# Side-chain swaps in a nanobody against a RelE/ParE family toxin

The surface this nanobody covers is made mostly of loops: a stretch near the start of the target chain, a small nonpolar patch flanked by helices, and an acidic turn near the chain's end. The target is a type II toxin-antitoxin system RelE/ParE family toxin from Phenylobacterium sp., or possibly one domain of it. All structures here, and all verdicts on whether a swap strengthens, weakens or preserves binding, come from computation rather than measurement.

Target sequence: MVRSVSRYSEIVILSWGNDDAKAVFEGRSPRAVPTMILKRARRILAQLNAAAVIGDMGSPPGNMLHKLKGTNTWAVRVNEQHRVTLQWTDEGPEEVRLGDYH

Starting nanobody: QVQLVESGGGVVQAGGSLRLSCAASGSNVKIGVMAWYRQAPGNVRRLVAAIRLRNGKTNYEDSVRGRFTISRDNAENTVSLQMNSLKPEDTAIYYCNVVAIDSSTGRRFISWGQGTQVTVSS

Here is the predicted structure of the unmutated complex.
């Protein structure tokens, strides 16, 4: 039924590093996640789900995309205290986690 | 750029079984994930099962866990979905899906099969 398949739609994050990330991606509001970051966290997770290369997460610059020192883990900034982290693999984003910098 | 050949759909009584198959082929692609989605009339297409070809890890929708099994043969880029204990709510068009990398650009893309009807009658 679909006349053309978008290369970025329907890519689903298949591996979650914590329940909070999955809950926020699915539109829920877990108790441990401050309400004030939900909209941005959800937007970042949706962007990650659609990304064709890790570099797509580098825009807008406020995402502050970077690799964590000494790891294969990438981080995307949510705010001063919170980030989304992930491993970028040939199968897509894995171990996707929403948490604080600590 | 990827061709998908699906087979195995049909009509079956509740409690019965079906096995879907999807074979993927293409040049200048690296296939990373193969999956089955389904779409019932009036609903969005939803993930049923996925398998990562590099390491064999699988994901299942909760409603099919324990009843459906996705499996692969890496030599042929072929996956199957064994569907046991079928229920009327499993009635849908089932689509094969691949997530792949275009080797020439390094960019990830997805591709869909044409879909195969599964009908479970009571």
């Amino acid at each position: 039924m679909v006349r053309s398949v978008s290369r970025y739609s329907e890519i689903v994050i298949l591996s979650w590093g914590n329940d909070d990330a999955k809950a926020v991606f699915e539109g829920r509001s877990p108790r441990a996640v401050p309400t004030m970051i939900l909209k941005r966290a959800r937007r970042i997770l949706a962007q990650l789900n659609a990304a064709a290369v890790i570099g797509d997460m580098g825009s807008p610059p406020g995402n502050m995309l970077h690799k964590l020192k000494g790891t294969n883990t990438w981080a995307v900034r949510v705010n001063e205290q919170h980030r989304v982290t992930l491993q970028w693999t040939d199968e897509g984003p894995e171990e996707v986690r929403l948490g604080d910098y600590h | 750029q990827v061709q998908l050949v699906e087979s195995g759909g049909g009509v079956v009584q509740a409690g019965g079984s079906l096995r879907l198959s999807c074979a993927a082929s293409g040049s200048n692609v690296k296939i990373g994930v193969m999956a089955w989605y389904r779409q019932a009339p009036g609903n969005v297409r939803r993930l049923v099962a996925a398998i990562r070809l590099r390491n064999g890890k699988t994901n299942y929708e909760d409603s099919v866990r324990g009843r459906f099994t996705i499996s692969r043969d890496n030599a042929e880029n072929t996956v199957s979905l064994q569907m046991n204990s079928l229920k009327p709510e499993d009635t849908a068009i089932y689509y094969c899906n691949v997530v792949a990398i275009d080797s020439s650009t390094g960019r990830r893309f997805i591709s869909w099969g044409q879909g195969t009807q599964v009908t479970v009658s009571s």

Residues are numbered sequentially along each chain, without an antibody numbering scheme. Each mutant is made from the best design so far, called the reference, and compared with it.

## G32E

The binder's G32, in CDR1, only grazes the target's E91. With glutamate in its place, the predicted hold on the target is looser than that of the starting design. The mutant has no reliable bound structure, but a plausible cause is repulsion between the new carboxylate and the target's D90 and E91.

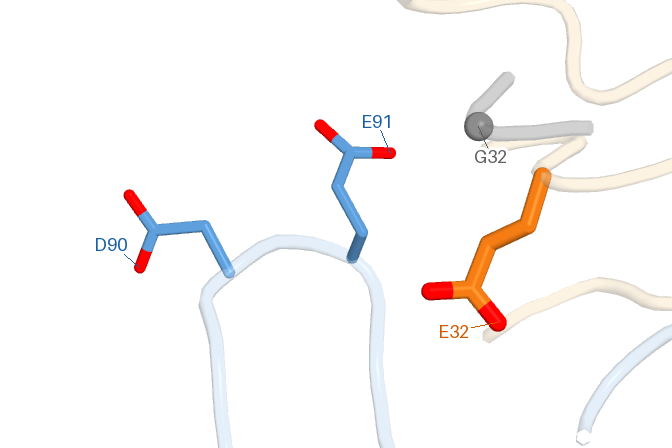
G32E beside the target's D90 and E91, with the old side chain in gray, the new one in orange and target residues in blue. Here and below, any dashes link polar atoms that lie close in one sampled model; only those that persist from model to model count as bonds in the text.

## G32I

The same glycine, with its marginal contact to the target's E91, now becomes isoleucine. The prediction is greatly enhanced binding, and this mutant becomes the reference.

I32 rests against the target's L14 and E91, and the nanobody shifts on the surface. The binder's K30 gains packing and a salt bridge with target E91, while its R52 and R54 give up hydrogen bonds to target L14 and E91, respectively. The branched hydrocarbon probably fills space that glycine leaves empty, meeting both the leucine and the nonpolar stem of the glutamate.

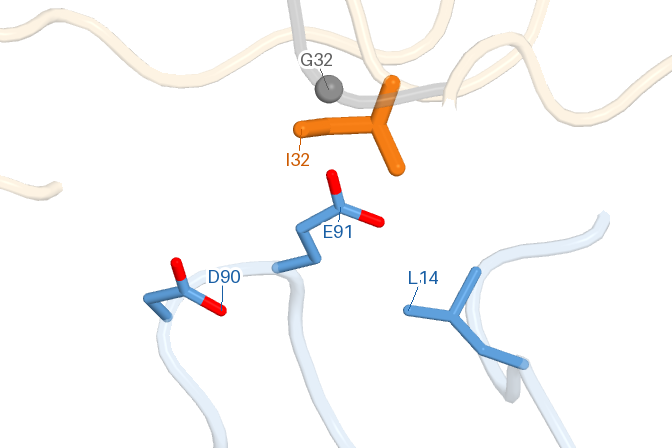
G32I with the target's L14, D90 and E91.

## I101L

In CDR3, the binder's I101 lies against the target's E91. What the swap to leucine does, by prediction, is leave binding much as it was, so the reference stands. L101 just brushes target D90, and the binder's R108 loses contact with target W88. The exact fit of isoleucine here seems to matter little.

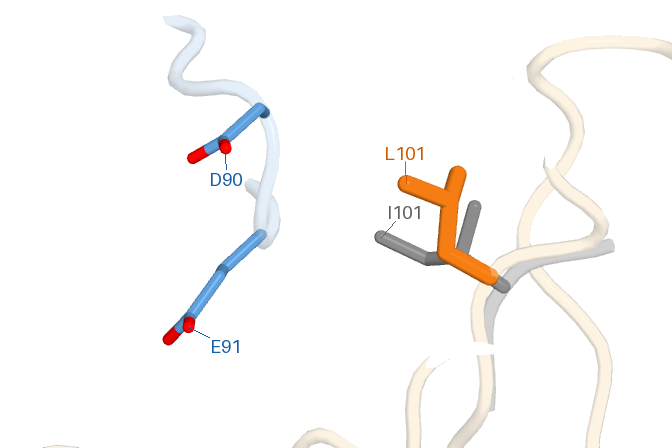
I101L with the target's D90 and E91.

## R54D

The binder's R54, in CDR2, forms salt bridges with the target's D90 and E91 and also leans on E91. Compared with the reference, the binder carrying aspartate shows a large loss of predicted affinity. No dependable pose emerges. The swap shortens the side chain and reverses its charge, which probably turns attraction to the acidic turn into repulsion.

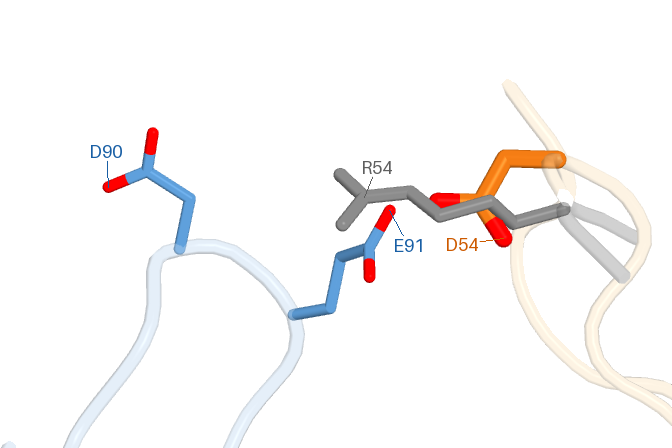
R54D with the target's D90 and E91.

## R52E and I101N

The binder's R52, in CDR2, lies on the target's L14 and pairs with its E91 and E94, while binder I101 touches E91. With glutamate and asparagine at these positions, the modelled interaction suffers badly, and the nanobody's placement becomes uncertain. An acid facing the target's glutamates is the obvious suspect, though this mutant cannot separate the effects of the two swaps.

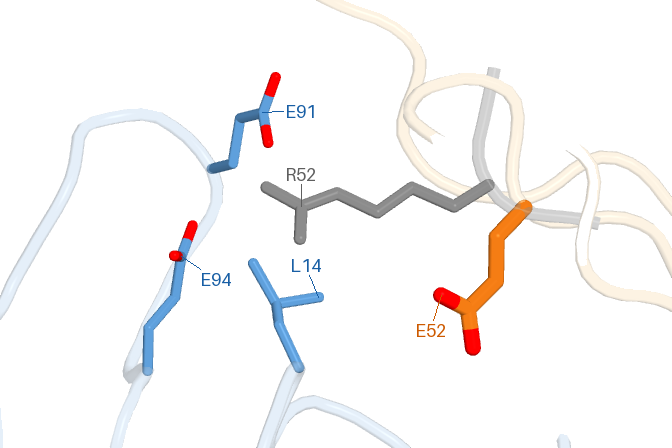
R52E with the target's L14, E91 and E94.

## I32A and I110L

This mutant shrinks the binder's I32, which touches the target's L14 and E91, and changes I110, a CDR3 residue resting on the target's E10, to leucine. In the presence of both swaps, computed binding appears diminished.

The pose moves. A32 meets target D90 and E91 but misses L14, and L110 meets target E10 and I11. The binder's K30 and R52 lose their salt bridges to target E91. Alanine may be too small to hold the arrangement that isoleucine supports, although the leucine could share the blame.

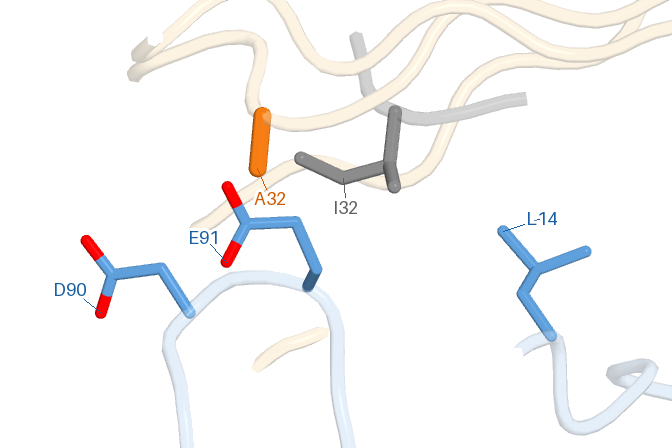
I32A with the target's L14, D90 and E91.

## R52S

Here the binder's R52 changes alone, from an arginine that contacts the target's L14, E91 and E94 to a small, neutral serine. Judged against the reference, the mutant's predicted hold is far looser, and no convincing complex is found. Since serine brings no repelling charge, the result suggests that the arginine's own contribution matters: a long stem for the leucine and a positive tip for the glutamates.

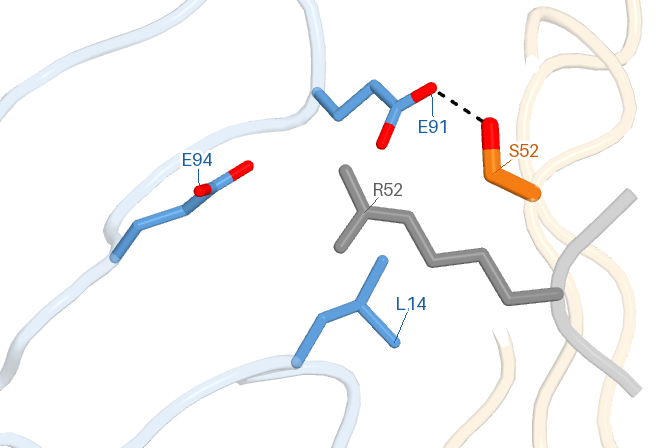
R52S with the target's L14, E91 and E94.

## I110Y

The binder's I110, which sits against the target's E10, becomes tyrosine. The predicted effect is reduced binding. Y110 lies on target I11 instead, while binder R54 loses its salt bridge to target D90 and binder R108 loses contact with target V12. The ring may be too bulky for this spot, disturbing the fit elsewhere.

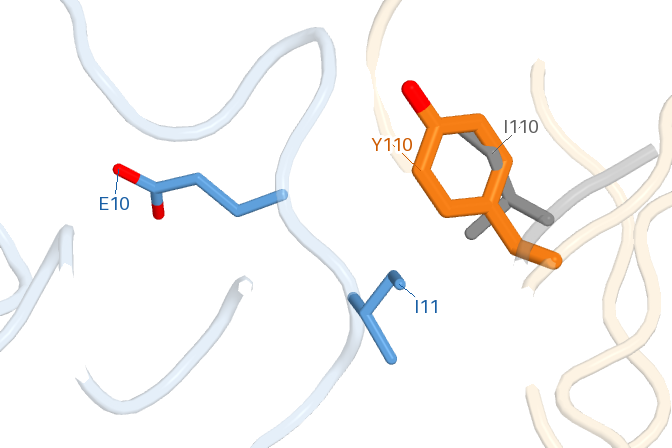
I110Y with the target's E10 and I11.

## R107P

The binder's R107, in CDR3, covers the target's A52 and V53. What proline does here is sharply reduce predicted binding, leaving no trustworthy pose. It removes the long side chain and restricts the backbone, and either could be responsible. It also sits next to the binder's R108, whose backbone hydrogen-bonds to that of target A52.

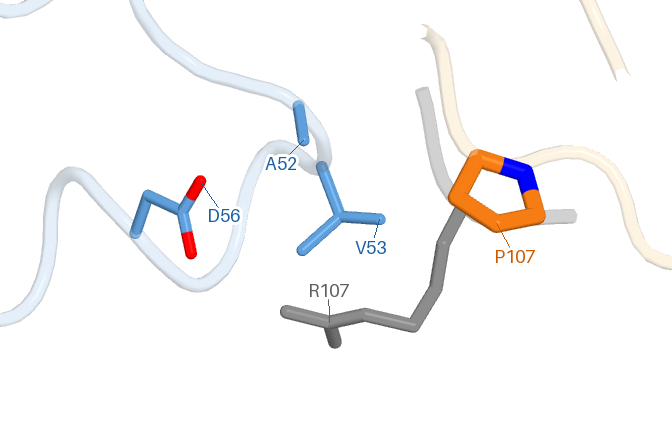
R107P with the target's A52, V53 and D56.

## R54H and R107N

Two binder arginines change together: R54, paired with the target's D90 and E91, and R107, lying over its A52 and V53. Relative to the reference, this mutant shows a steep drop in expected affinity, and its bound position cannot be assigned with confidence. Histidine and asparagine are both shorter than arginine and largely or wholly neutral, so two parts of the interface may weaken at once. The share of each is unknown.

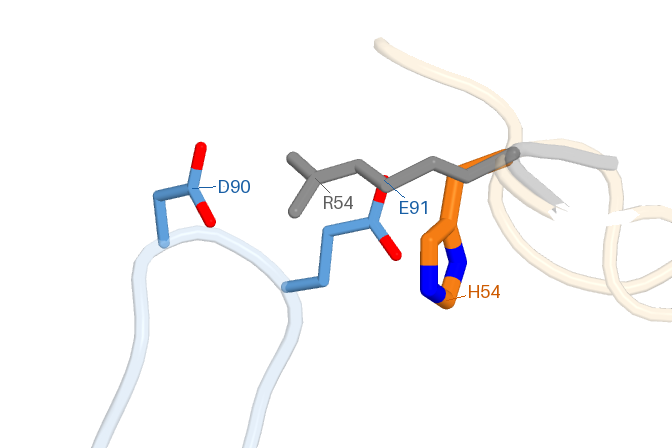
R54H near the target's D90 and E91, with the mutant laid onto the pose of the earlier design.

## N59S and I110S

The binder's N59, in CDR2, has no lasting contact with the target in the reference, and its I110 touches the target's E10. With serine at both positions, the predicted interaction benefits, and this mutant becomes the reference.

Neither serine makes a persistent contact in this model, and binder I32 loses its contact with target L14, so the contacts do not explain the gain. A small polar residue may sit more comfortably than isoleucine beside a charged loop, but neither swap can be credited alone.

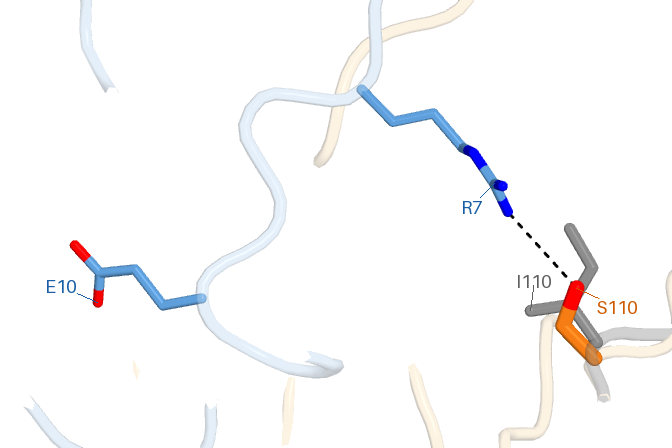
I110S with the target's R7 and E10.

## R54K

The binder's R54, still bridging to the target's D90 and E91, becomes lysine. In the presence of this swap, modelled binding appears essentially unaffected, and arginine is kept.

K54 leans on target E91 without forming the salt bridges. Elsewhere, binder W112 picks up target Y8 and binder R108 leaves target W88. Set beside the aspartate and histidine mutants, this suggests that a long, positive side chain near the acidic turn matters more than a particular pairing.

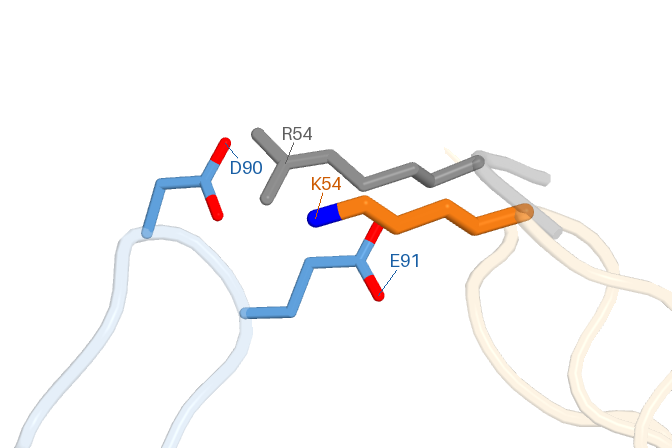
R54K with the target's D90 and E91.

## I101K

The binder's I101, lying against the target's E91, now becomes lysine. Against the reference, the predicted hold is firmer, and the swap is carried forward.

K101 hydrogen-bonds to the backbone of target D90. Binder I32 regains target L14, while binder R108 loses target W88. Where leucine only exchanges one hydrocarbon for another, lysine brings a hydrogen-bond donor. Its charge probably suits the acidic surroundings too, although no salt bridge appears.

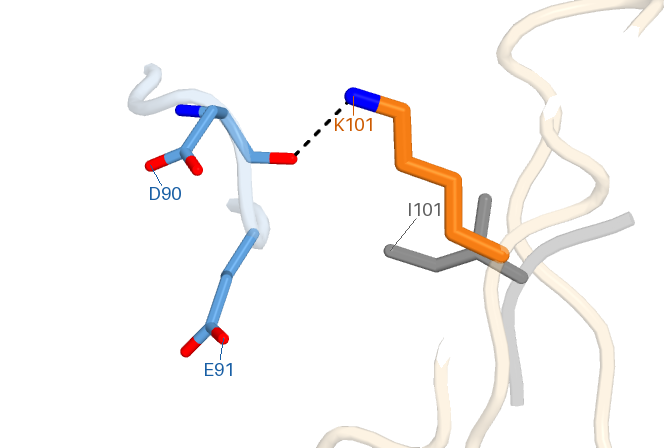
I101K with the target's D90 and E91.

## R107H

Histidine replaces the binder's R107, which spans the target's A52 and V53. The computed verdict is weaker binding. H107 keeps target V53 but loses A52, and a new contact between binder R108 and target W88 does not make up the difference. The ring probably lacks the reach to cover the whole patch. The loss of positive charge may also count, since target D56 is nearby and pairs with R107 in the starting design.

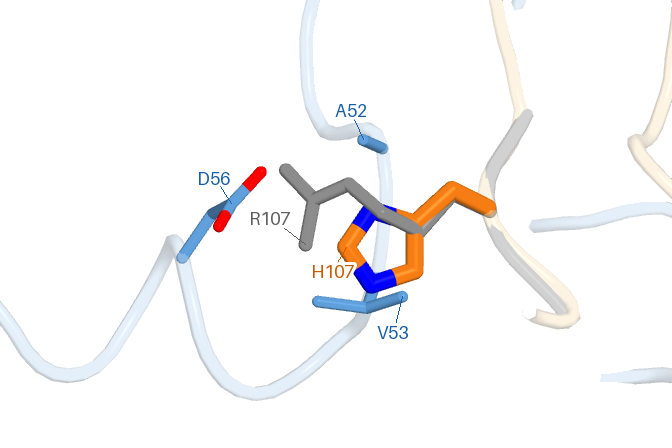
R107H with the target's A52, V53 and D56.

## S110K

In the current reference, the binder's S110 has settled against the target's E10 and hydrogen-bonds to its backbone. What lysine does here is lower predicted binding. The pose shifts, K110 only skims target S9 and V12, and binder R108 loses contact with target I11. A nearby glutamate evidently does not guarantee a salt bridge. Like tyrosine, lysine may be too large to sit close to this loop.

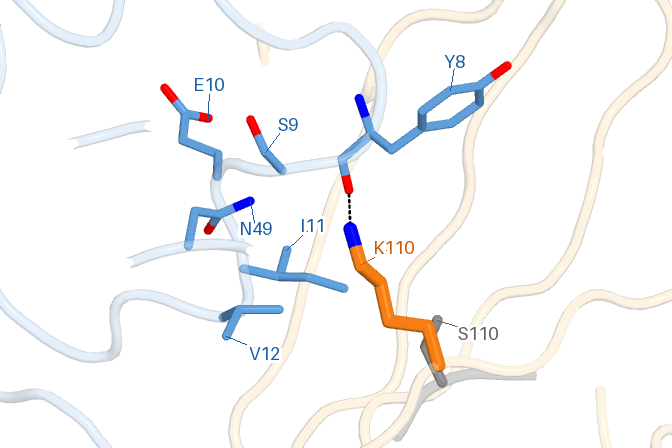
S110K with the target's Y8, S9, E10, I11, V12 and N49.

## R107T

The binder's R107, over the target's A52 and V53, is swapped for threonine. In comparison with the reference, this mutant shows a large loss of predicted affinity. T107 touches only target V53, as histidine does, so the contacts do not explain why the penalty is heavier. Every replacement tried here is shorter than arginine and lacks its full charge, and either property could be the one required.

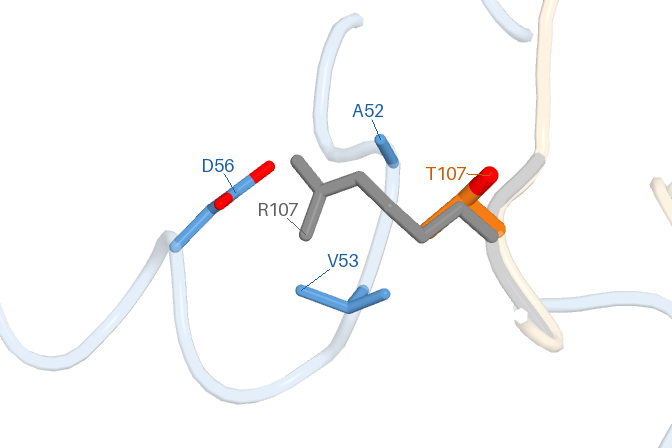
R107T with the target's A52, V53 and D56.

## I32G

The binder's I32, resting on the target's L14 and E91, returns to its original glycine. The modelled interaction suffers severely, and isoleucine stays.

G32 has no stable contact, and binder K30 loses its salt bridges to target D90 and E91. Gains elsewhere, including a salt bridge from binder K101 to target D90, do not compensate. This single swap supports the inference that I32 both fills space and helps position CDR1 against the acidic turn.

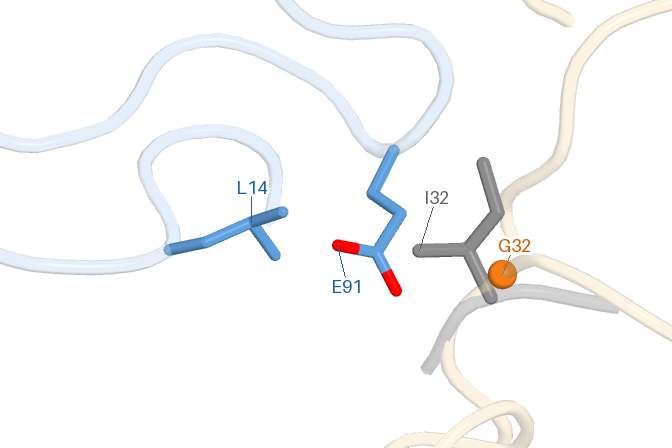
I32G with the target's L14 and E91.

## The resulting design

The best design carries G32I, N59S, I101K and I110S. It is predicted to bind far better than the starting nanobody, and its interface is modelled with confidence.

Final nanobody: QVQLVESGGGVVQAGGSLRLSCAASGSNVKIIVMAWYRQAPGNVRRLVAAIRLRNGKTSYEDSVRGRFTISRDNAENTVSLQMNSLKPEDTAIYYCNVVAKDSSTGRRFSSWGQGTQVTVSS

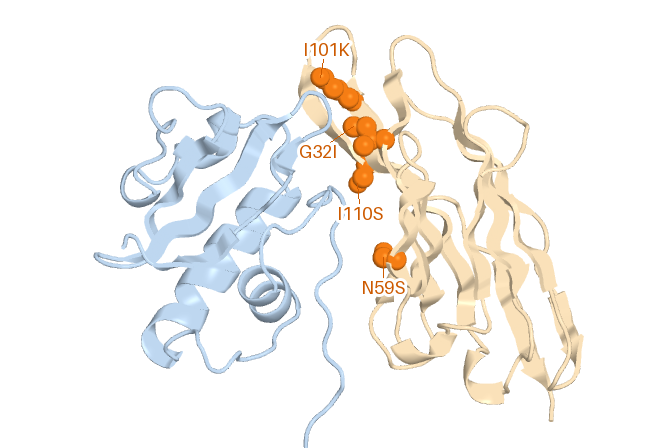
The whole final complex, with the target in pale blue, the binder in pale orange and the side chains that differ from the start as orange spheres.

## What this target wants from a binder

The predictions favor long, positive side chains around the target's D90, E91 and E94. The binder's K30, R52, R54 and K101 fill that role, with lysine an acceptable substitute at 54. Among these charges, they favor a bulky nonpolar residue at binder position 32, where isoleucine meets target L14 and E91.

Over the target's A52 and V53, arginine is the preferred residue at binder position 107. Its neighbor R108 contacts target I11, A52, G92 and P93 and hydrogen-bonds to the target backbone, though no swap tests its importance. Beside target E10, a small polar residue appears to suit binder position 110, with the caveat that serine's gain comes together with N59S.

The predictions disfavor acids facing the acidic turn, glycine at binder position 32, shorter neutral replacements for R52 or R107, and large side chains at 110. Positive charge appears to help only where the side chain also fits.